Mutating an antibody Fv against gamma-glutamylcyclotransferase

The target, gamma-glutamylcyclotransferase from the TACK group (possibly a single domain of it): MSRREHAVLEGFRLEFNKISSQNPREGYANIVRDPESVVEGILYEIEESDLRKLDKFKGYPSHYRRTRVYVKLDNGERVEAITYIAQPEKVKSGLRPSKEYLSHLLRGSDLLSKEYCEKLKRIPTL

The starting Fv: VH: EVQLQQSGAELVRAGSSVKMSCKASGYTFTDDYMNWVKQRPGQGLEWIGYINADKGVTKYNEKFKGKTTLTVDKSSSTAYMQLRSLTSEDSAVYFCARANSLTADNYMDYWGQGTTLTVSS VL: DIQMTQTTSSLSASLGDRVTISCRASQDILDQLNWYQQKPDGTVKLLIYYADILQSGVPSRFSGSGSGTDYSLTISNLEQEDIATYFCQQSLQFPYTFGGGTKLEIK

Structure prediction before any mutation:
């Protein structure tokens, strides 16, 4: 990975509404359209072989699919990126992440704003 | 069985206002956004704006700002569009159309039958 | 605003034909393109979203393709019920905008 930058995805909201095959109350991370919200994340530059590994981890194409988006960098530049969104048949409302899963996400939050990190810490868990 | 039932055709004088309705059923009204779309005869479709059915927050196409007001009544699962200062340019069919908020994709998956507005001089 | 152009305003074809309807965006819309069908009675339904994903309940003879600025809707094995006007629409940014429509008639 040769690039690791803070980025903002406008018009989306982070949800935990992707189903788990193991626990019917557990939800994994997903994004949904919400014109009034943003998602903070980290933009990576990766090799094609790394993309195939991410695809396997995400269960592409059965659980997630790729989508193209613009993200906004701290300098105001808009950059095209690929992200994963849950397949419609894998989405359910009323789910919560496990404490362990959320803690893994927070370990990757070092470049995110303090305000956004505090918001993530307040997400209800199982 | 998502359904959007729009109010009936309107014949209205120029200079007046009209308020039309879109009653939703078969889903949780407050989970989604309601869009409104205008279609004049021989013209394409124009997106007017949306309203967040839960929060009442609106977004308008700049072309329709000042012409239109979108509102909701959560207790009756009904969205409303008011058009003011009517002219012959406002004669059109107006659609309401739902945008599902459970996905990152942005499309209007269910449409009302349309309300025909005729503005007379 | 993103301009959406359907240069063919009307098409005439025979039952069983394969037809293609084109749509061009004034800028890259990142495959965020939808196709709608408006029947002669005025009813509108979603056919395809995100350029090539078929909406549930839509016959498999409908398909979408394209990327960047150029997109197409293809109807294979044309049937009588496919008489309609077809609109593309970008959903990348506000205001959402539609193509001018392509009216499909059967000879």
């Amino acid at each position: 990975m040769s690039r690791r930058e803070h980025a903002v995805l406008e018009g989306f909201r982070l949800e935990f509404n992707k189903i788990s095959s193991q626990n019917p109350r557990e939800g994994y991370a997903n994004i949904v359209r919400d014109p009034e919200s943003v998602v903070e994340g980290i933009l990576y530059e990766i090799e094609e072989s790394d993309l195939r590994k991410l695809d396997k981890f995400k269960g592409y194409p059965s659980h997630y699919r790729r989508t193209r988006v613009y993200v906004k960098l701290d300098n105001g530049e808009r950059v095209e990126a690929i992200t994963y969104i849950a397949q419609p048949e894998k989405v359910k409302s009323g789910l919560r992440p496990s404490k362990e899963y959320l803690s893994h996400l927070l370990r990757g939050s070092d470049l995110l704003s303090k305000e956004y990190c505090e918001k993530l810490k307040r997400i209800p868990t199982l | 069985e998502v359904q959007l039932q729009q109010s009936g055709a309107e014949l209205v004088r120029a200079g007046s206002s009209v308020k039309m309705s879109c009653k939703a059923s078969g889903y949780t009204f407050t989970d989604d956004y309601m869009n409104w779309v205008k279609q004049r005869p021989g013209q394409g479709l124009e997106w007017i704006g949306y309203i967040n059915a839960d929060k009442g927050v609106t977004k308008y196409n700049e072309k329709f700002k000042g012409k239109t007001t979108l509102t909701v009544d959560k207790s009756s699962s009904t969205a409303y569009m008011q058009l003011r200062s009517l002219t012959s340019e406002d004669s059109a069919v107006y659609f309401c159309a739902r945008a599902n908020s459970l996905t990152a994709d942005n499309y209007m998956d269910y449409w009302g039958q349309g309300t025909t507005l005729t503005v007379s001089s | 605003d993103i301009q959406m152009t359907q240069t063919t305003s009307s098409l005439s074809a025979s039952l069983g034909d394969r037809v293609t309807i084109s749509c061009r965006a004034s800028q890259d819309i990142l495959d965020q393109l939808n196709w709608y069908q408006q029947k002669p009675d005025g009813t509108v339904k979603l056919l395809i979203y995100y350029a090539d994903i078929l909406q549930s309940g839509v016959p498999s003879r409908f398909s979408g393709s394209g990327s960047g600025t150029d997109y197409s809707l293809t109807i294979s094995n044309l049937e009588q019920e496919d008489i309609a006007t077809y609109f593309c629409q970008q959903s990348l940014q506000f205001p959402y905008t539609f193509g001018g429509g392509t009216k499909l008639e059967i000879k």

The site spans several target strands and nearby loops. The heavy chain meets Phe12, Ile31, Ile85, Arg65 and the stretch from Arg33 to Glu36, while the light chain lies mainly along Arg65 to Tyr70. H: and L: mark heavy- and light-chain residues, and unprefixed residues are the target's. Numbering is sequential along each chain. All structures and binding changes here are a model's predictions, not experimental observations.

Each mutant is made from, and compared with, the running best, initially the starting Fv.

1. What does H:Asp31→His do? Computed binding goes up, and this mutant becomes the running best. In CDR-H1, the aspartate has no lasting contact, whereas histidine grazes Ser93. H:Tyr33 trades its hydrogen bond to Asp34 for one to the Arg33 backbone, the H:Leu102 backbone bonds to Asn17, and H:Lys55 nears the like-charged Arg13. The benefit may come from this resettling more than from histidine's own contact.

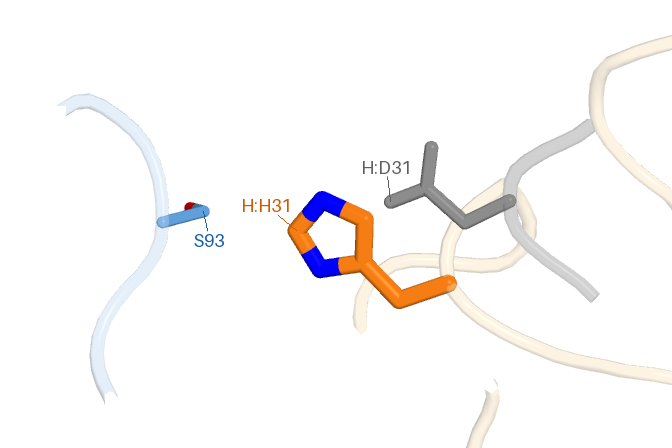
H:Asp31→His near Ser93, with the old side chain gray, the new one orange and target residues blue. Throughout, dashed lines are the polar contacts of just the one model drawn; the text counts only contacts that most of the models share.

2. How does L:Gln93→Glu fare? Predicted affinity is essentially unchanged, so the mutation is not kept. Neither side chain engages the target from this CDR-L3 position, leaving the added charge without a partner there.

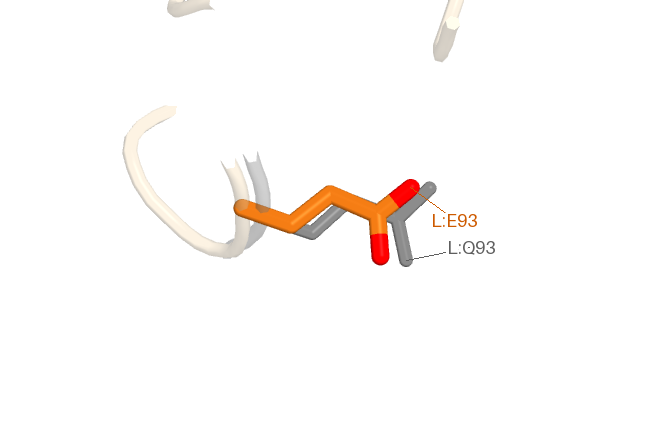
L:Gln93→Glu, with no target residue near enough to draw.

3. What follows from H:Asp105→Ile/L:Phe94→Tyr? Computed binding falls sharply, and the mutant is dropped. The model cannot place it reliably, so its contacts are unknown. Isoleucine cannot replace the salt bridge from H:Asp105 in CDR-H3 to Arg65, a plausible cause, though the CDR-L3 ring against Pro35 also changes.

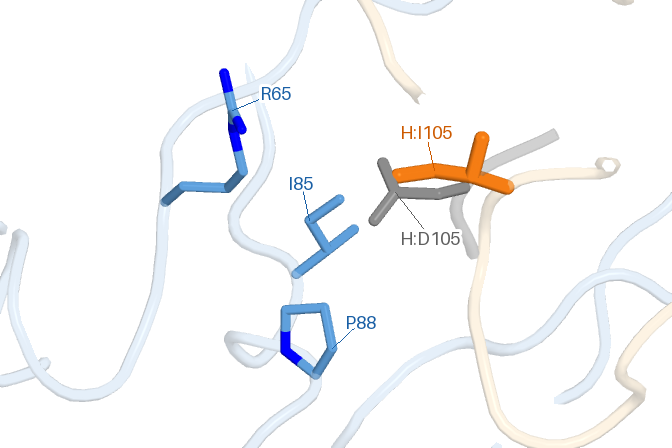
H:Asp105→Ile with Arg65, Ile85 and Pro88.

4. What is the effect of H:Asn100→Ser/L:Phe94→Val? The pair is predicted to boost binding, and both mutations are carried forward. In CDR-H3, serine makes a backbone hydrogen bond to Arg33 that asparagine lacks, while the smaller valine gives up phenylalanine's contact with Pro35. That ring is evidently dispensable here, but neither mutation can be credited alone.

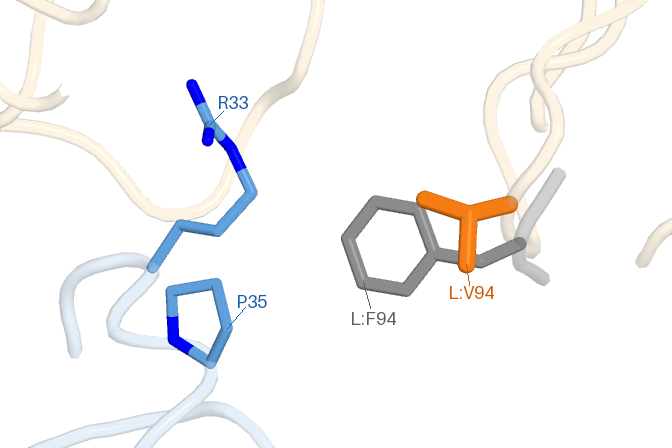
L:Phe94→Val with Arg33 and Pro35.

5. How does H:Ser100→Asn/H:Ala104→Arg compare? This mutant is expected to be a far weaker binder, has no dependable pose, and is discarded. H:Ala104 in CDR-H3 nestles against Phe12, Ile31 and Ile85, a hydrophobic patch ill suited to a long, charged side chain. Reverting H:Ser100 may cost its bond to Arg33, but earlier designs dock with asparagine, making arginine the likelier culprit.

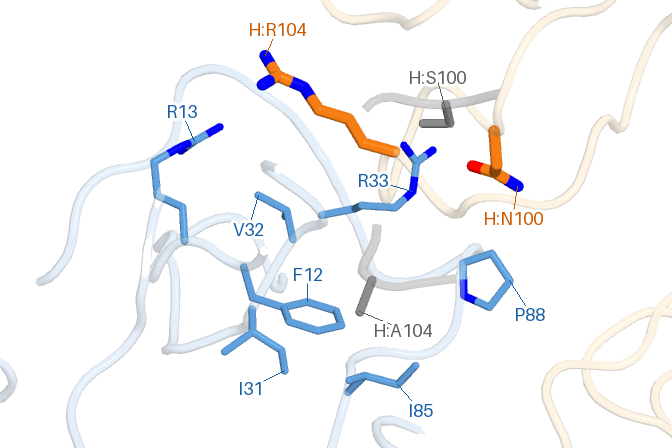
H:Ala104→Arg/H:Ser100→Asn laid onto the earlier design's pose, with Phe12, Arg13, Ile31, Val32, Arg33, Ile85 and Pro88.

6. What happens with H:Asn106→Gly/L:Tyr50→Trp? Predicted affinity decreases steeply, the pose becomes uncertain, and neither mutation is kept. H:Asn106 in CDR-H3 rests against Arg33. L:Tyr50 in CDR-L2 lies against Arg65 and Thr67 and hydrogen-bonds to Thr67 and the Arg68 backbone. Glycine removes a side chain, and tryptophan is bulkier and lacks the hydroxyl, so either could be responsible.

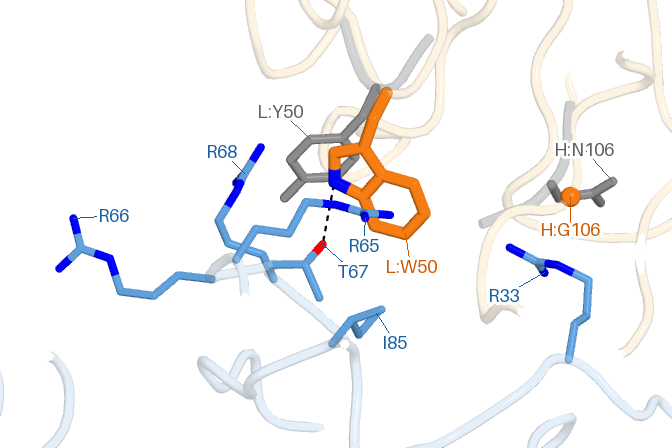
L:Tyr50→Trp/H:Asn106→Gly with Arg33, Arg65, Arg66, Thr67, Arg68 and Ile85.

7. What about H:Asn106→Pro/L:Ile53→Leu? Computed binding goes down, and the running best stands. Proline still touches Arg33, and leucine in CDR-L2 still touches Arg65. H:Lys55 gains a salt bridge to Asp34 and the H:Ala104 backbone bonds to Arg33, but Arg68 loses its packing with L:Asp31 and its hydrogen bond with framework L:Ser67. The looser hold on Arg68 may outweigh the gains.

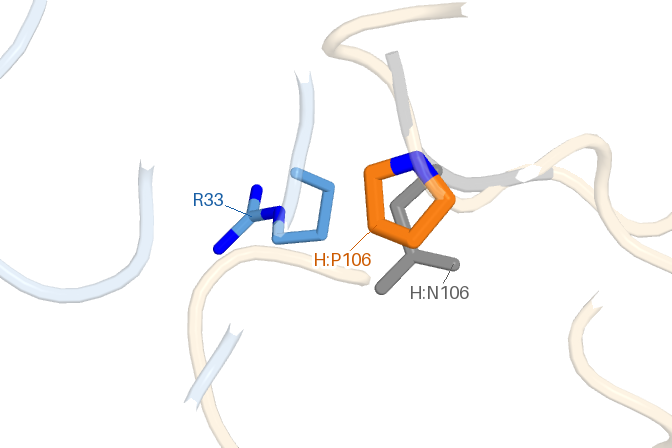
H:Asn106→Pro with Arg33.

8. Where does H:Phe29→Tyr/H:Asn106→Trp lead? Predicted affinity holds about level, and the pair is left behind. H:29 in CDR-H1 stays off the target, while tryptophan takes over the contact with Arg33. That arginine gains hydrogen bonds from L:Gln32 and the backbones of H:Ala104 and L:Ser91, but L:Asp31 no longer lies against Arg68. These changes may roughly cancel.

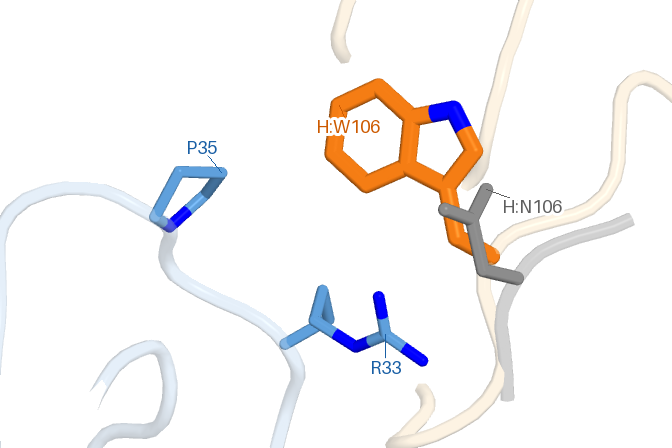
H:Asn106→Trp with Arg33 and Pro35.

9. What comes of H:Tyr33→Lys/H:Val57→Trp? The pair is predicted to diminish binding greatly and is rejected, with no trustworthy pose to inspect. H:Tyr33 in CDR-H1 bonds to the Arg33 backbone and leans on Arg33 and Pro35. Lysine would replace that ring with a positive charge beside an arginine. Tryptophan might also crowd Glu36, which H:Val57 touches from CDR-H2.

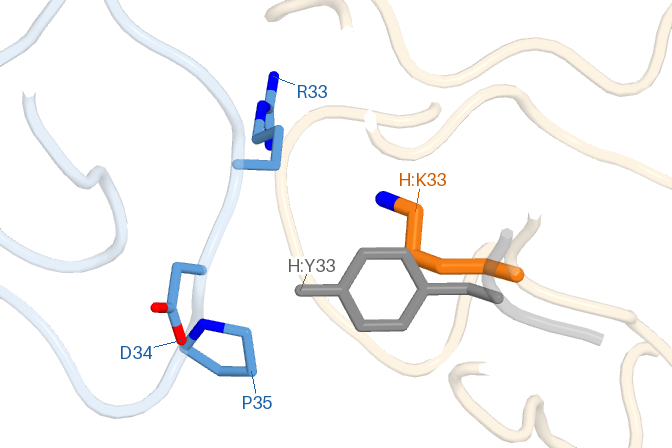
H:Tyr33→Lys with Arg33, Asp34 and Pro35.

10. How does L:Gln32→Phe perform? Computed binding drops a long way, so glutamine stays. This CDR-L1 residue only brushes Thr67 and Arg68, whereas phenylalanine presses against Thr67. The H:Ala104 and L:Ser91 backbones gain bonds to Arg33, but Arg68 loses the L:Asp31 packing and the L:Ser67 bond. A bulky nonpolar ring seems to unsettle this polar area, although mutant 7 has the same losses with a smaller predicted penalty, so contacts explain only part of it.

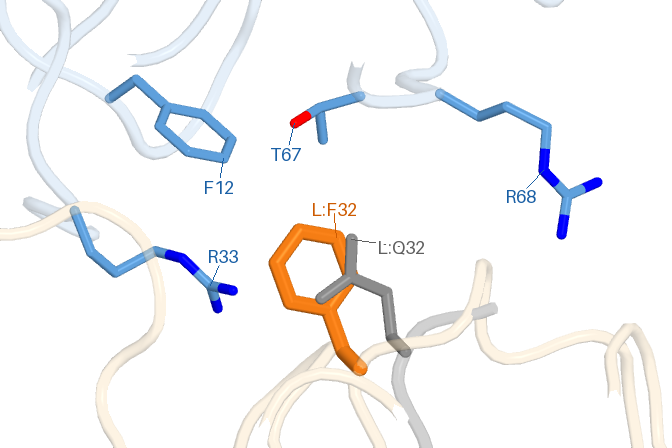
L:Gln32→Phe with Phe12, Arg33, Thr67 and Arg68.

11. What does H:His31→Glu/H:Asp105→Pro bring? Predicted affinity decreases drastically, no pose is convincing, and the mutant is set aside. Glutamate replaces the histidine near Ser93, restoring a negative charge that the starting Fv docks with. Proline seems more suspect, since it constrains CDR-H3 and, like isoleucine in mutant 3, cannot form the Arg65 salt bridge.

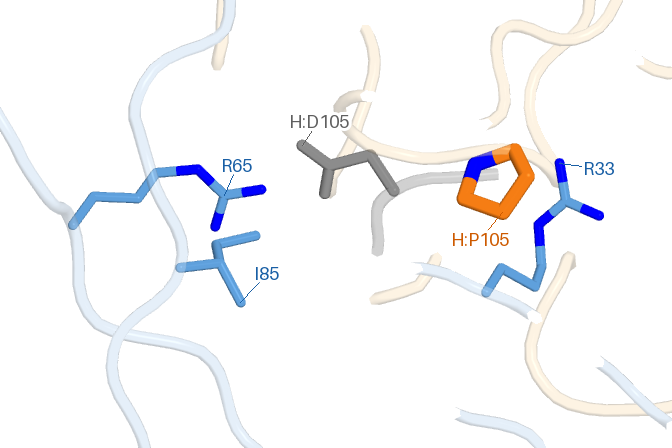
H:Asp105→Pro laid onto the earlier design's pose, with Arg33, Arg65 and Ile85.

12. And H:Met34→Leu? Computed binding stays much the same, and methionine is retained. This CDR-H1 swap exchanges similar hydrophobic side chains, neither in sustained contact with the target.

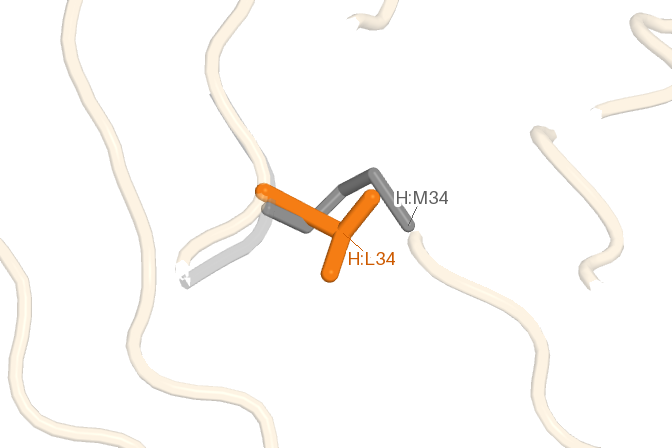
H:Met34→Leu, with no target residue within drawing range.

13. What results from H:Asn106→Gln/L:Ser91→Glu? This mutant is expected to be a stronger binder and becomes the running best. Glutamine preserves the contact with Arg33. In CDR-L3, where serine has no stable contact, glutamate forms a salt bridge and a backbone hydrogen bond with Arg33. L:Gln32 and the H:Ala104 backbone also bond to Arg33, and H:Lys59 meets Pro35. Similar hydrogen bonds bring no net gain in mutant 8, which points to the salt bridge, though glutamate is not tested alone.

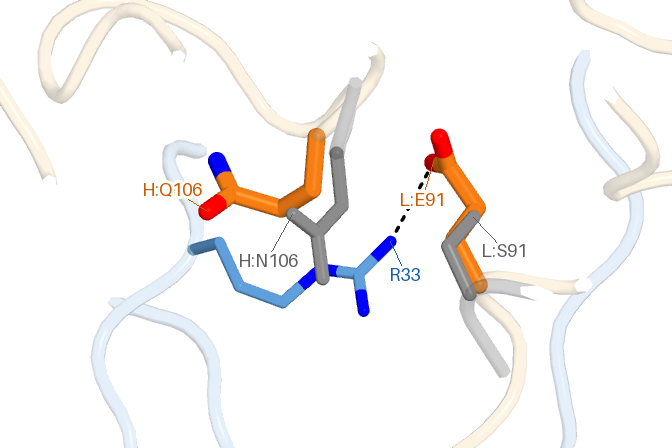
H:Asn106→Gln/L:Ser91→Glu with Arg33.

14. How does H:Gln106→Trp/L:Tyr49→Leu turn out? Computed binding goes down, and neither mutation is adopted. Tryptophan touches both Arg33 and Pro35, while leucine loses the framework tyrosine's glancing contact with Pro88. L:Tyr50 regains a bond to Thr67, but H:Lys59 leaves Pro35, H:Leu102 leaves Val91, and L:Ser67 releases Arg68. These scattered losses may explain the decline. Tryptophan is tolerated in mutant 8, so its size alone is an unlikely cause.

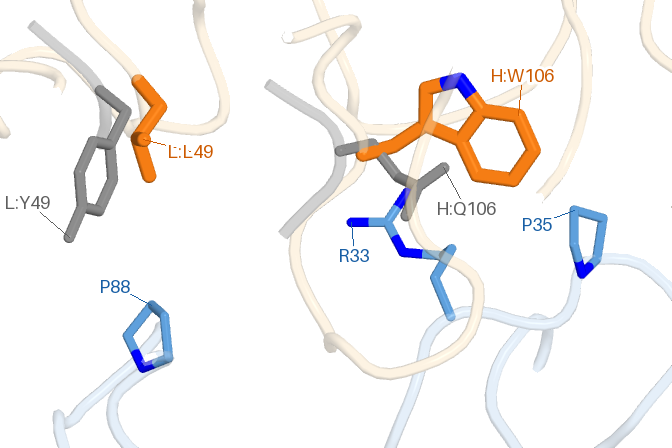
H:Gln106→Trp/L:Tyr49→Leu with Arg33, Pro35 and Pro88.

The overall best is mutant 13, which carries H:Asp31→His/H:Asn100→Ser/H:Asn106→Gln/L:Ser91→Glu/L:Phe94→Val. Its interface is confidently modelled, and its predicted binding is far stronger than the starting Fv's.

Its sequence: VH: EVQLQQSGAELVRAGSSVKMSCKASGYTFTHDYMNWVKQRPGQGLEWIGYINADKGVTKYNEKFKGKTTLTVDKSSSTAYMQLRSLTSEDSAVYFCARASSLTADQYMDYWGQGTTLTVSS VL: DIQMTQTTSSLSASLGDRVTISCRASQDILDQLNWYQQKPDGTVKLLIYYADILQSGVPSRFSGSGSGTDYSLTISNLEQEDIATYFCQQELQVPYTFGGGTKLEIK

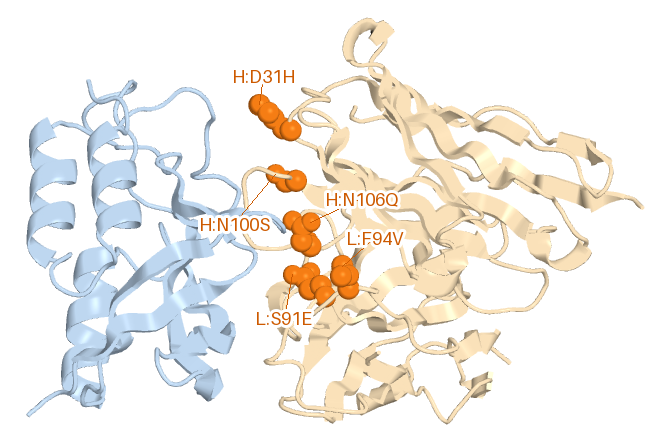
The whole final complex, with the target pale blue, the binder pale orange and side chains that differ from the start as orange spheres.

The predictions favor an acidic partner for each of the target's key arginines: L:Glu91 for Arg33, H:Asp105 for Arg65, and L:Asp28 and L:Asp31 for Arg68. Arg33 also takes hydrogen bonds from H:Tyr33, L:Gln32 and the CDR-H3 backbone. Around these polar anchors, the favored design keeps small H:Ala104 against Phe12, Ile31 and Ile85, L:Tyr50 along Arg65 to Arg68, and L:Leu30 and L:Leu92 against Tyr70. H:106 touches Arg33 with varied side chains, glutamine in the best design, and L:94 needs no ring.

The predictions argue most directly against phenylalanine at L:32. Paired mutations also caution against losing the acid at H:105, putting a large charged residue at H:104, replacing H:Tyr33 or L:Tyr50, and loosening the hold on Arg68. The mild swaps at H:34 and L:93, away from the target, offer no predicted benefit.